Mutations in a minibinder against a STAS/SEC14 domain-containing protein from Cytophagales

The target was a STAS/SEC14 domain-containing protein from Cytophagales, and the binder was a minibinder of 69 residues.

Target sequence: MPRQQPEEITASRLEEMRTPTGKIFLQIDLAPQERWIYNNWIGYPTHENVAKGAMKYLDWMQAKGLSAVLNDNRQLVGRWDGSIDWLEKNWIPYAVKTGLKFWAHLDNPGTLSVNSADLLIARTRGKFEVKIFDDQAAAEHWLLERQKAKR

Starting binder sequence: MTVAELKRIRRKLKRELKEVQAKYAGMPNNPEVKLRIRLIKDEIRDLKPLIEKVKRENAANGTPNDDDD

Structure prediction before any mutation:
Amino acid sequence: MPRQQPEEITASRLEEMRTPTGKIFLQIDLAPQERWIYNNWIGYPTHENVAKGAMKYLDWMQAKGLSAVLNDNRQLVGRWDGSIDWLEKNWIPYAVKTGLKFWAHLDNPGTLSVNSADLLIARTRGKFEVKIFDDQAAAEHWLLERQKAKR
Amino acid sequence: MTVAELKRIRRKLKRELKEVQAKYAGMPNNPEVKLRIRLIKDEIRDLKPLIEKVKRENAANGTPNDDDD
């Protein structure tokens, strides 16, 4: 049976979150073939933005029946240490409740943002699998392999 | 959003700008620090015409403005 050319596989935009002045700070996508939630953080990470965005993408993850997240900070500017205590107290328990199992963090090496990611990862205390990457394909490969191993 | 809420957000951003400037005073030429400061400043700047727009819309609709400034 002849088939059409393979369709281009693209992410589906689930939500785009904006500041009051209309600037995008987070794009939440459903990854190609619906295998994880993809977060693209953009610009300056205020505490308020981090809190709202972090909870919202877990809501989307749960709604889509997924347990994997690719969190991309390559367009994010600066450290977000001011959010770590809040994330530990509120976001980590919610991540466990909503079924997060694999959290891949994608960042540029040597940036201020990576230092904050290290601090958050220490607070997870193994409640779910976390790993930092500087290459998107490597992060995606890890998410695919970890989901297969879990079954 | 109300005028009061937008003014509160602007005050929070102004505080945060001063904190960032103080925290990174030893790194004045770091490109990430410069960009972060610029982004905070841009948001503060852009809130002014937004606040004025909401004030005008409230006046046109007969809605009271809480204009302390």

All structures and outcomes reported here were computed, not measured, so whether any of these designs binds in reality is unknown.

Candidate 1 was built from the starting design, the first baseline, and carried the mutations K12M and E16D, both on the binder's first helix. K12 had formed a salt bridge with target E48, while E16 had hydrogen-bonded to target Y44 and packed against it. The candidate was superior by the score and became the new baseline. D16 kept both contacts with Y44, whereas M12 was left with only a marginal contact to E48. Elsewhere, binder L6 now packed on target P20, L13 on Y44 and Y24 on L112. These added nonpolar contacts may have outweighed the lost salt bridge, although the two mutations were not separated.

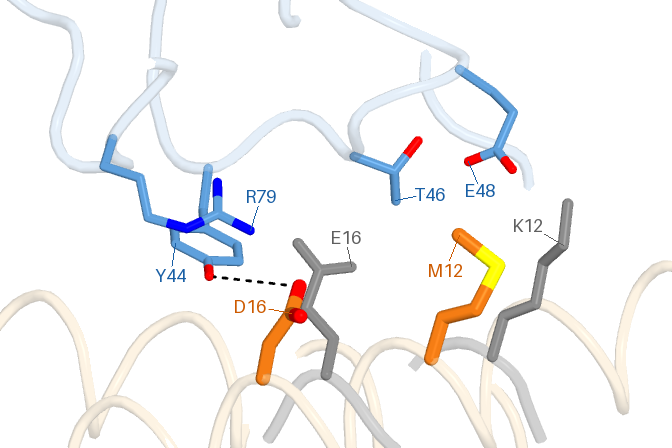
Close-up of E16D and K12M with target residues Y44, T46, E48 and R79; the old side chains are gray, the new ones orange and the target's residues blue. Dashes in these pictures mark polar contacts in a single prediction; some don't hold up in repeat predictions, and the text doesn't count them.

Candidate 2 combined L39D and L47G, both on the binder's second helix. In the baseline, L39 packed on target G43 and V77, and L47 packed on target T21. By the score the candidate was far inferior, and the baseline stood. The model could not place the altered complex with confidence, so no new contacts can be described. A likely reason is that one mutation set a charge beside nonpolar V77 while the other removed a side chain altogether.

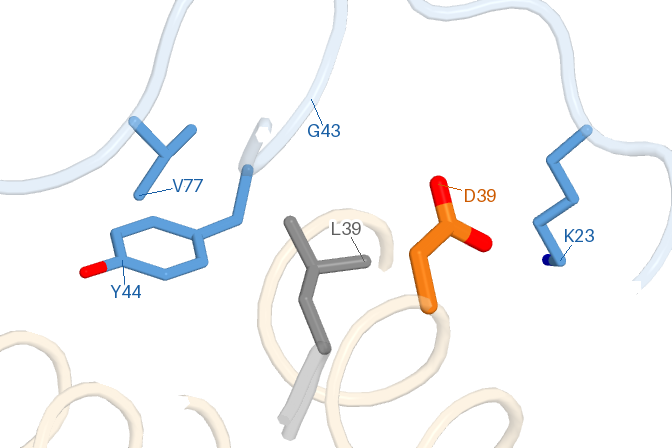
Close-up of L39D with target residues K23, G43, Y44 and V77.

Candidate 3 carried M27F, in the loop between the binder's helices, and E32M, near the start of helix 2. M27 had made only slight contact with target L112. E32 had packed on target T111 and L112, and its side chain had hydrogen-bonded to the backbone of L112. The score judged this candidate inferior, and the baseline was kept. F27 found no lasting contact with the target, and M32 retained only a faint one, with V77. Methionine cannot replace the hydrogen bond of a glutamate side chain, which may account for part of the loss.

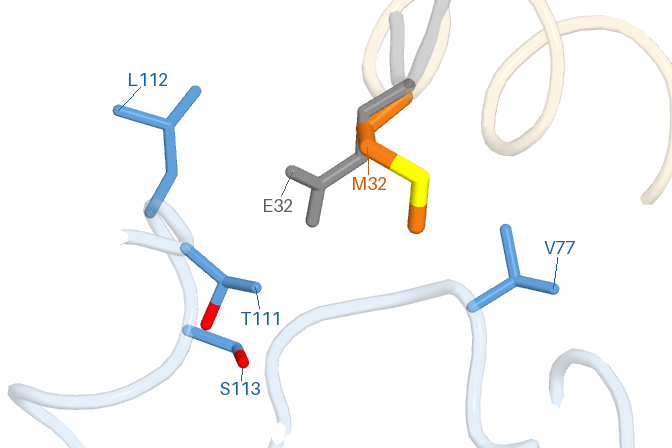
Close-up of E32M with target residues V77, T111, L112 and S113.

Candidate 4 paired L39K with D46S on helix 2. L39 was the residue packed on target G43 and V77; D46 packed on target T21 and formed a salt bridge with target K23. The result was far inferior by the score, leaving the baseline in place. No reliable pose was obtained. Serine carries no charge with which to pair with target K23, and lysine is a poor match for V77, so either mutation could have contributed.

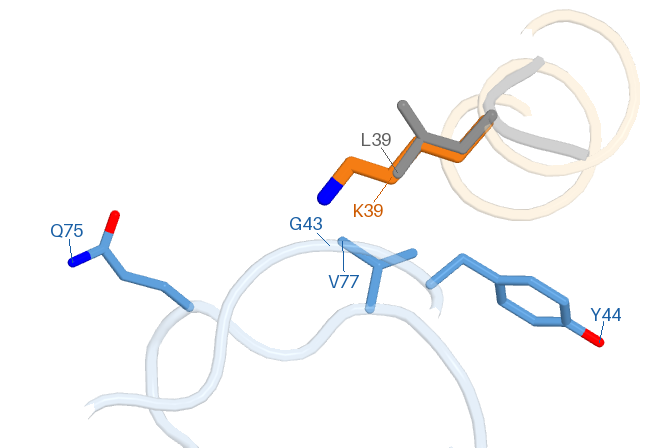
Close-up of L39K, laid onto the earlier design's pose, with target residues G43, Y44, Q75 and V77.

Candidate 5 introduced L39I and E43I, again on helix 2. Besides the contacts of L39 with target G43 and V77, this affected E43, which hydrogen-bonded to target T19 and T21, packed on T21 and formed a salt bridge with target K23. It too was far inferior by the score, and the baseline was unchanged. The predicted complex was too uncertain for its contacts to be read. Since isoleucine is as nonpolar as leucine, the loss of the acid facing target K23 is the plainer suspect, but the pair was never split.

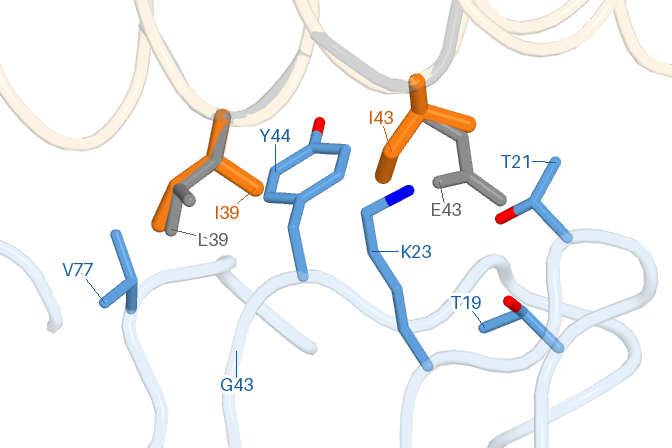
Close-up of E43I and L39I, laid onto the earlier design's pose, with target residues T19, T21, K23, G43, Y44 and V77.

Candidate 6 carried D16I on helix 1 and I40Y on helix 2. Both original residues met the same target side chain: D16 hydrogen-bonded to Y44 and packed on it, and I40 packed on it as well. Far inferior by the score, the candidate did not displace the baseline. Its pose was not trustworthy. An isoleucine side chain cannot hydrogen-bond to Y44, and tyrosine is considerably bulkier than isoleucine, so the surroundings of Y44 were probably disturbed from both helices.

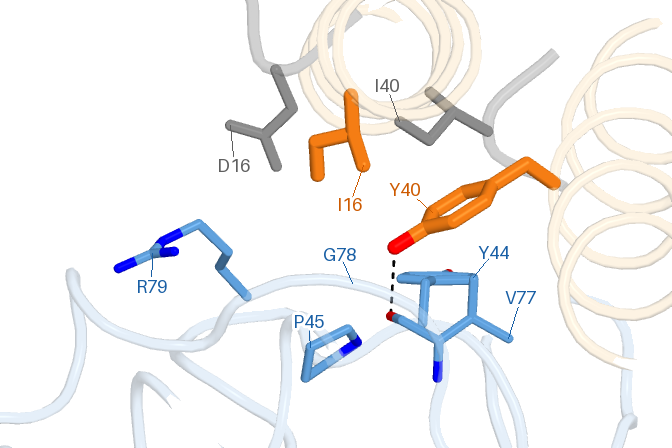
Close-up of I40Y and D16I with target residues Y44, P45, V77, G78 and R79.

Candidate 7 combined V20M on helix 1 with E32V on helix 2. V20 had no lasting contact with the target, whereas E32 packed on target T111 and L112 and hydrogen-bonded to the backbone of L112. The candidate proved far inferior by the score, and the baseline remained. The model gave no dependable placement for either new residue. Valine could not have kept the hydrogen bond, but the contacts alone do not explain so large a drop.

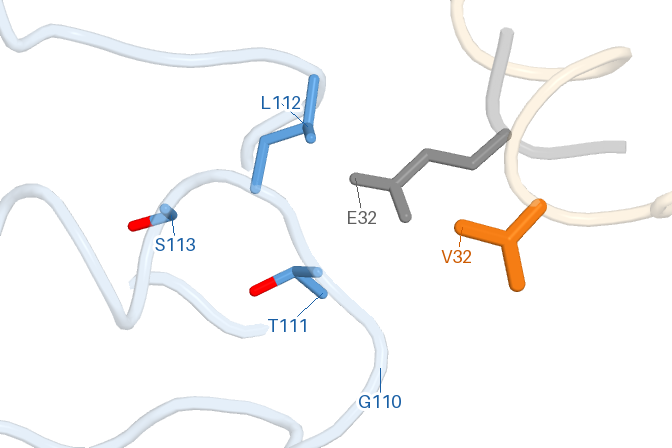
Close-up of E32V with target residues G110, T111, L112 and S113.

Candidate 8 placed two aromatic residues, M27Y in the loop and L35F on helix 2. M27 had only grazed target L112, while L35 had packed on target V77. By the score this was a far inferior design, and the baseline was retained. How the new side chains would sit could not be predicted with confidence. Phenylalanine is larger than leucine and may have fitted poorly beside V77, though M27Y could equally have contributed.

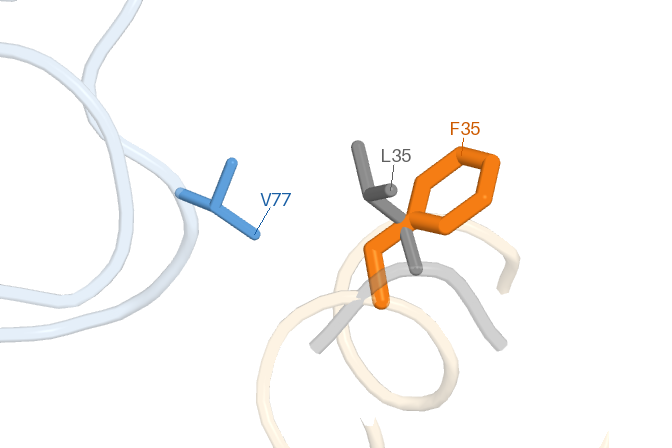
Close-up of L35F with target residue V77.

Candidate 9 carried D16E on helix 1, which restored the residue of the starting design, together with M27F in the loop. D16 was hydrogen-bonded to target Y44 and packed on it; M27 made slight contact with target L112. The candidate was inferior by the score, so the baseline held. E16 packed on target T46 and H47 and hydrogen-bonded through its side chain to the backbone of H47, while F27 had no lasting contact. Binder L13 moved from Y44 to T46, R36 exchanged its packing on V77 for a hydrogen bond to Y44, L39 gained packing on Y44, and Y24 lost L112. The longer acid may have shifted the helix's contacts unfavorably.

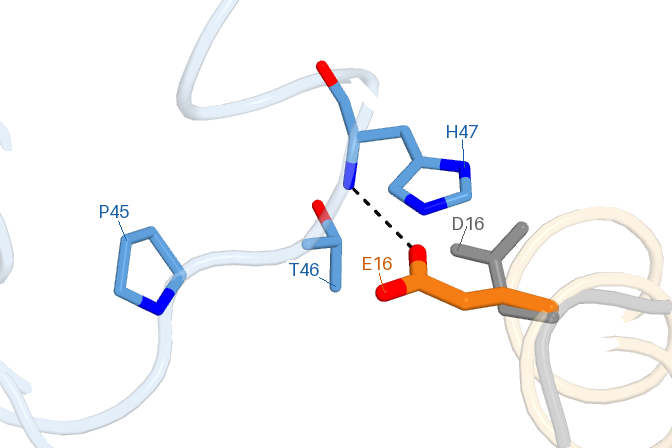
Close-up of D16E, with the old binder laid onto the new pose, and target residues P45, T46 and H47.

Candidate 10 paired E32I with L35Y on helix 2. E32 contacted target T111 and L112, including a hydrogen bond to the backbone of L112, and L35 packed on target V77. The score again came out inferior, and the baseline was carried forward. The pose was too uncertain to show what replaced those contacts. Tyrosine brings both bulk and a polar hydroxyl to a site where leucine had met a valine, which may have fitted badly.

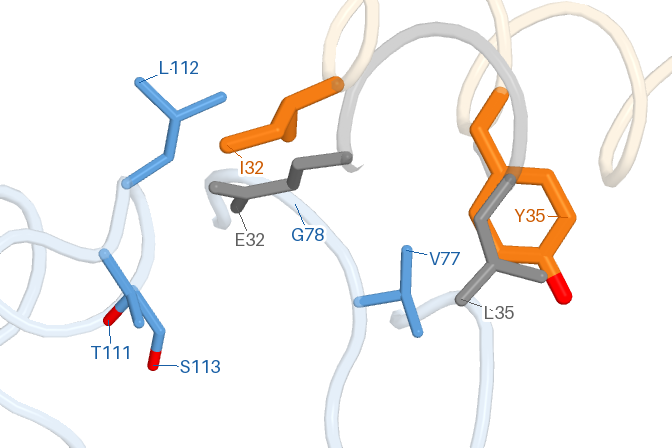
Close-up of E32I and L35Y with target residues V77, G78, T111, L112 and S113.

Candidate 11 carried I40G and L50M, both on helix 2. I40 packed on target Y44, and L50 packed on target P20 and T21. This candidate was far inferior by the score and left the baseline unchanged. Neither new residue could be placed reliably. Glycine has no side chain to cover Y44 and also tends to loosen a helix, so I40G is the likelier cause, although L50M was not tested apart from it.

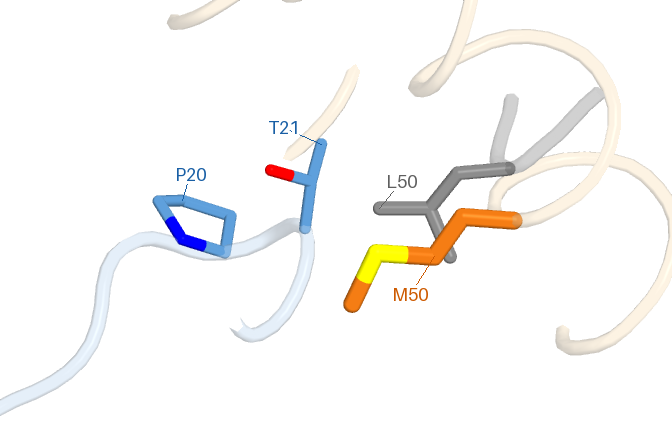
Close-up of L50M with target residues P20 and T21.

Candidate 12 combined E32V with R36Y on helix 2. E32 held target T111 and L112, and R36 packed on target V77. The outcome was a near tie, neither superior nor inferior by the score, and the baseline was not replaced. V32 still packed on L112. Y36 packed on target Y44, G78 and L112, and its side chain hydrogen-bonded to the backbone of R79. The broad contacts of the tyrosine may have compensated for the hydrogen bond lost with E32.

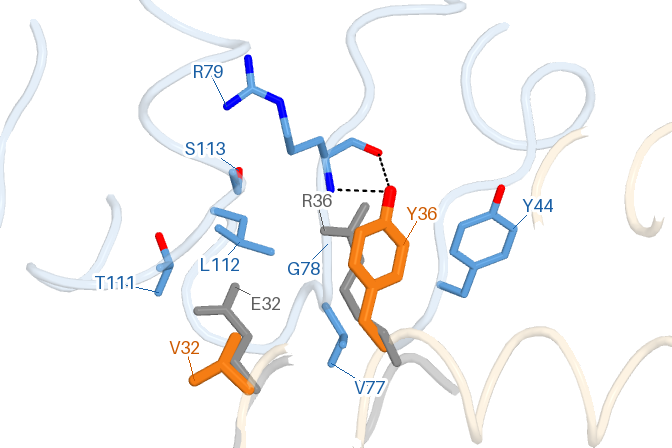
Close-up of R36Y and E32V with target residues Y44, V77, G78, R79, T111, L112 and S113.

Candidate 13 made two conservative changes, D16N on helix 1 and R36K on helix 2. D16 hydrogen-bonded to target Y44 and packed on it, while R36 packed on target V77. By the score the candidate was far inferior, and the baseline stayed as it was. No firm pose emerged. Asparagine can still hydrogen-bond and lysine keeps the positive charge, so the known contacts do not explain the size of the drop.

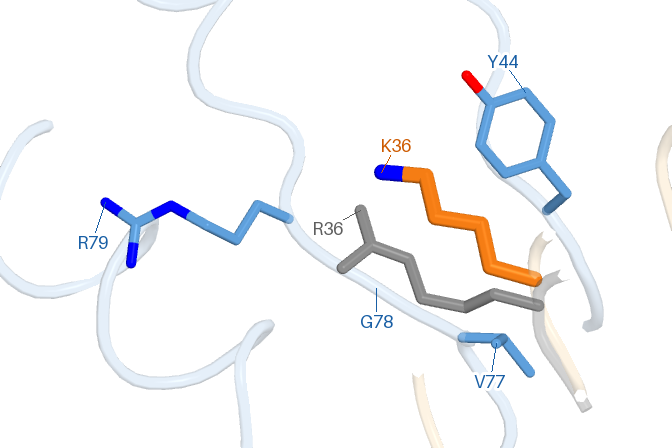
Close-up of R36K with target residues Y44, V77, G78 and R79.

Candidate 14 carried L6A on helix 1 and L50F on helix 2. Both leucines packed on target P20, and L50 also packed on target T21. Far inferior by the score, the design was set aside in favor of the baseline. Its contacts could not be assigned with confidence. Alanine is much smaller than leucine and phenylalanine is larger, so the covering of P20 was probably upset on two sides at once.

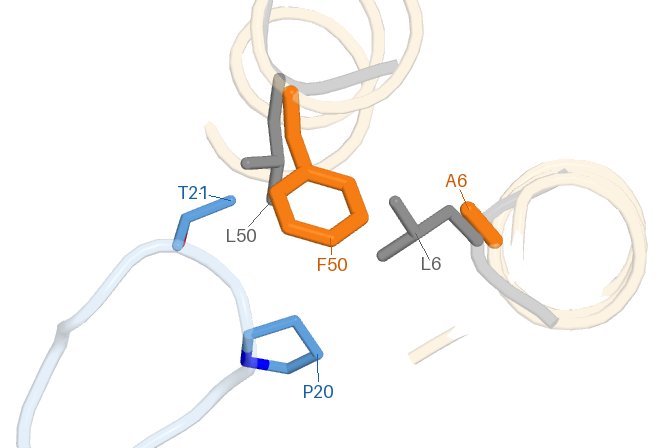
Close-up of L50F and L6A, laid onto the earlier design's pose, with target residues P20 and T21.

Candidate 15 combined E19Q on helix 1 with R36M on helix 2. E19 had no lasting contact with the target, and R36 packed on target V77. The candidate was far superior by the score and became the new baseline. Q19 still made no lasting contact, whereas M36 packed on target Y44 and G78, and binder M12 gained packing on target T46. An uncharged, flexible side chain probably suited position 36 better than arginine, though a contribution from E19Q cannot be excluded.

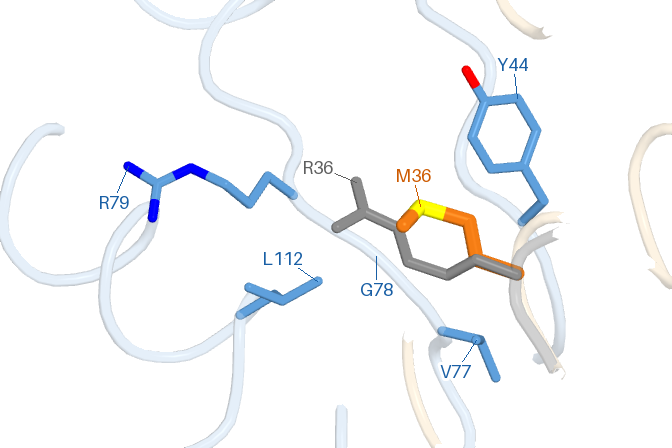
Close-up of R36M with target residues Y44, V77, G78, R79 and L112.

Candidate 16 carried L35D and M36W, neighbors on helix 2. L35 packed on target V77, and M36 on target Y44 and G78. By the score it was level with the baseline, which was therefore kept. D35 still packed on V77, and W36 reached target Y44, V77, G78, R79 and L112. In exchange, three packing contacts disappeared: M12 with T46, D16 with Y44 and Y24 with L112. The wide reach of the tryptophan may simply have been offset by these losses.

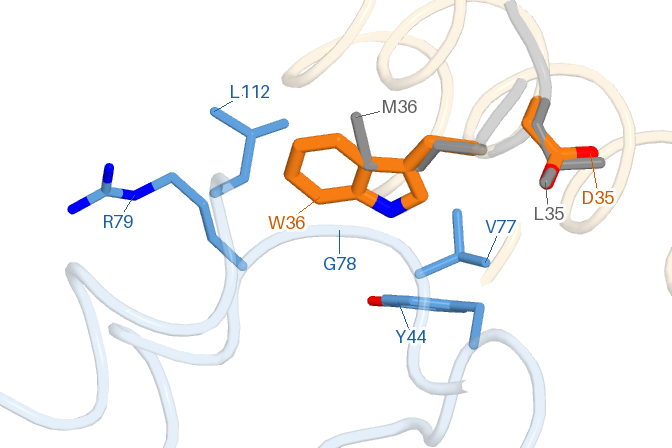
Close-up of M36W and L35D with target residues Y44, V77, G78, R79 and L112.

Candidate 17 paired K23E on helix 1 with P49K on helix 2. Binder K23 lay close to target R79, which carries the same charge, and P49 had no lasting contact with the target. The candidate was superior by the score and was taken as the new baseline. E23 formed a salt bridge with R79, K49 remained without lasting contact, and M12 lost its packing on T46. Replacing a repulsion with an attraction is the likely reason, although P49K was present throughout.

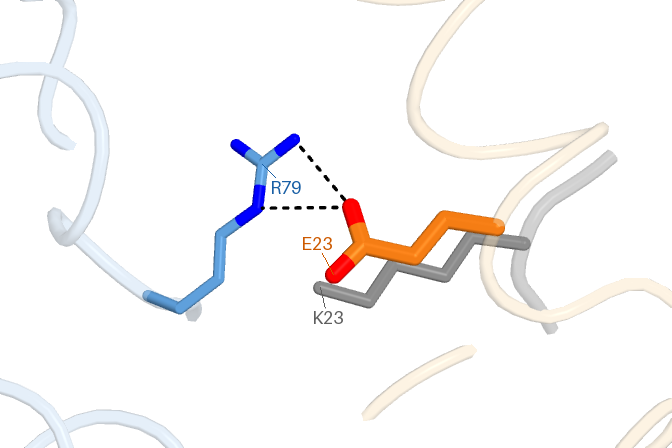
Close-up of K23E with target residue R79.

Candidate 18 carried E23W on helix 1 and V33F on helix 2. E23 held the salt bridge with target R79, and V33 only brushed target L112. The candidate was inferior by the score, and the baseline was retained. W23 packed on R79 and F33 on L112; Q19 gained a hydrogen bond to R79, and M36 gained packing on V77. Lost were the packing of Y24 on L112 and of M36 on Y44, and the hydrogen bond of E43 to T19. Tryptophan cannot form a salt bridge with R79, which may have cost more than the new packing returned.

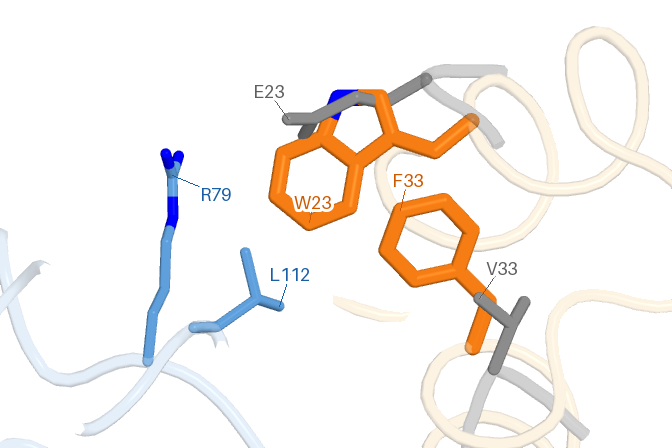
Close-up of E23W and V33F, with the old binder laid onto the new pose, and target residues R79 and L112.

The best design overall was therefore candidate 17, far superior to the starting design by the score. It differed from the start by K12M, E16D, E19Q, K23E, R36M and P49K, and its predicted interface was confident.

Final binder sequence: MTVAELKRIRRMLKRDLKQVQAEYAGMPNNPEVKLMIRLIKDEIRDLKKLIEKVKRENAANGTPNDDDD

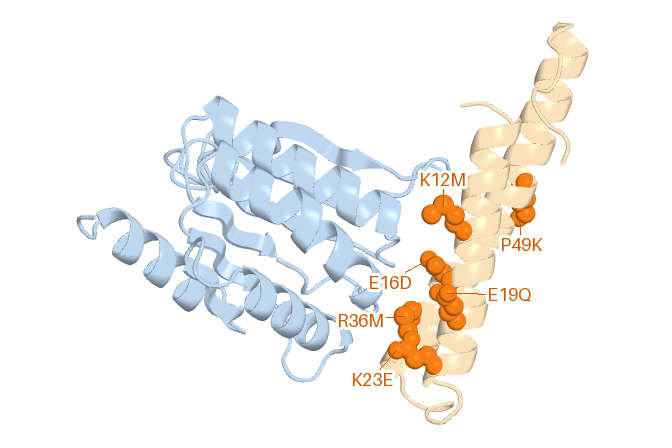
The whole final complex, with the target in pale blue, the binder in pale orange and the side chains that differ from the start as orange spheres.

For this target, the predictions favored a second helix with a nonpolar face. L35, L39 and I40 covered target G43, Y44 and V77, while L47 and L50, with M1 and L6 from the other end of the binder, covered P20 and T21. Position 39 appeared the least forgiving: aspartate, lysine and isoleucine were all far inferior there, though each arrived with a second mutation. Changes at positions 40 and 50 also failed in every pair tried. Position 35 was less clear, since phenylalanine and tyrosine accompanied losses but aspartate was tolerated beside W36.

Charge mattered at the edges. The predictions favored acids at positions 43 and 46, facing target K23, and a glutamate at position 23, facing target R79; a lysine at position 23 is best avoided. At position 16, aspartate was the favored residue against Y44, and glutamate, asparagine and isoleucine all appeared in weaker pairs. Position 36 favored methionine over arginine, with tyrosine and tryptophan at least tolerated in their pairs, whereas lysine appeared in a far inferior one. E32 offered useful contacts with T111 and L112 but was not clearly essential, because valine matched the baseline when paired with Y36. Aromatic residues at position 27 brought no demonstrated benefit. Because nearly every conclusion rests on paired mutations, single changes at positions 16, 36 and 39 would be the most informative next tests.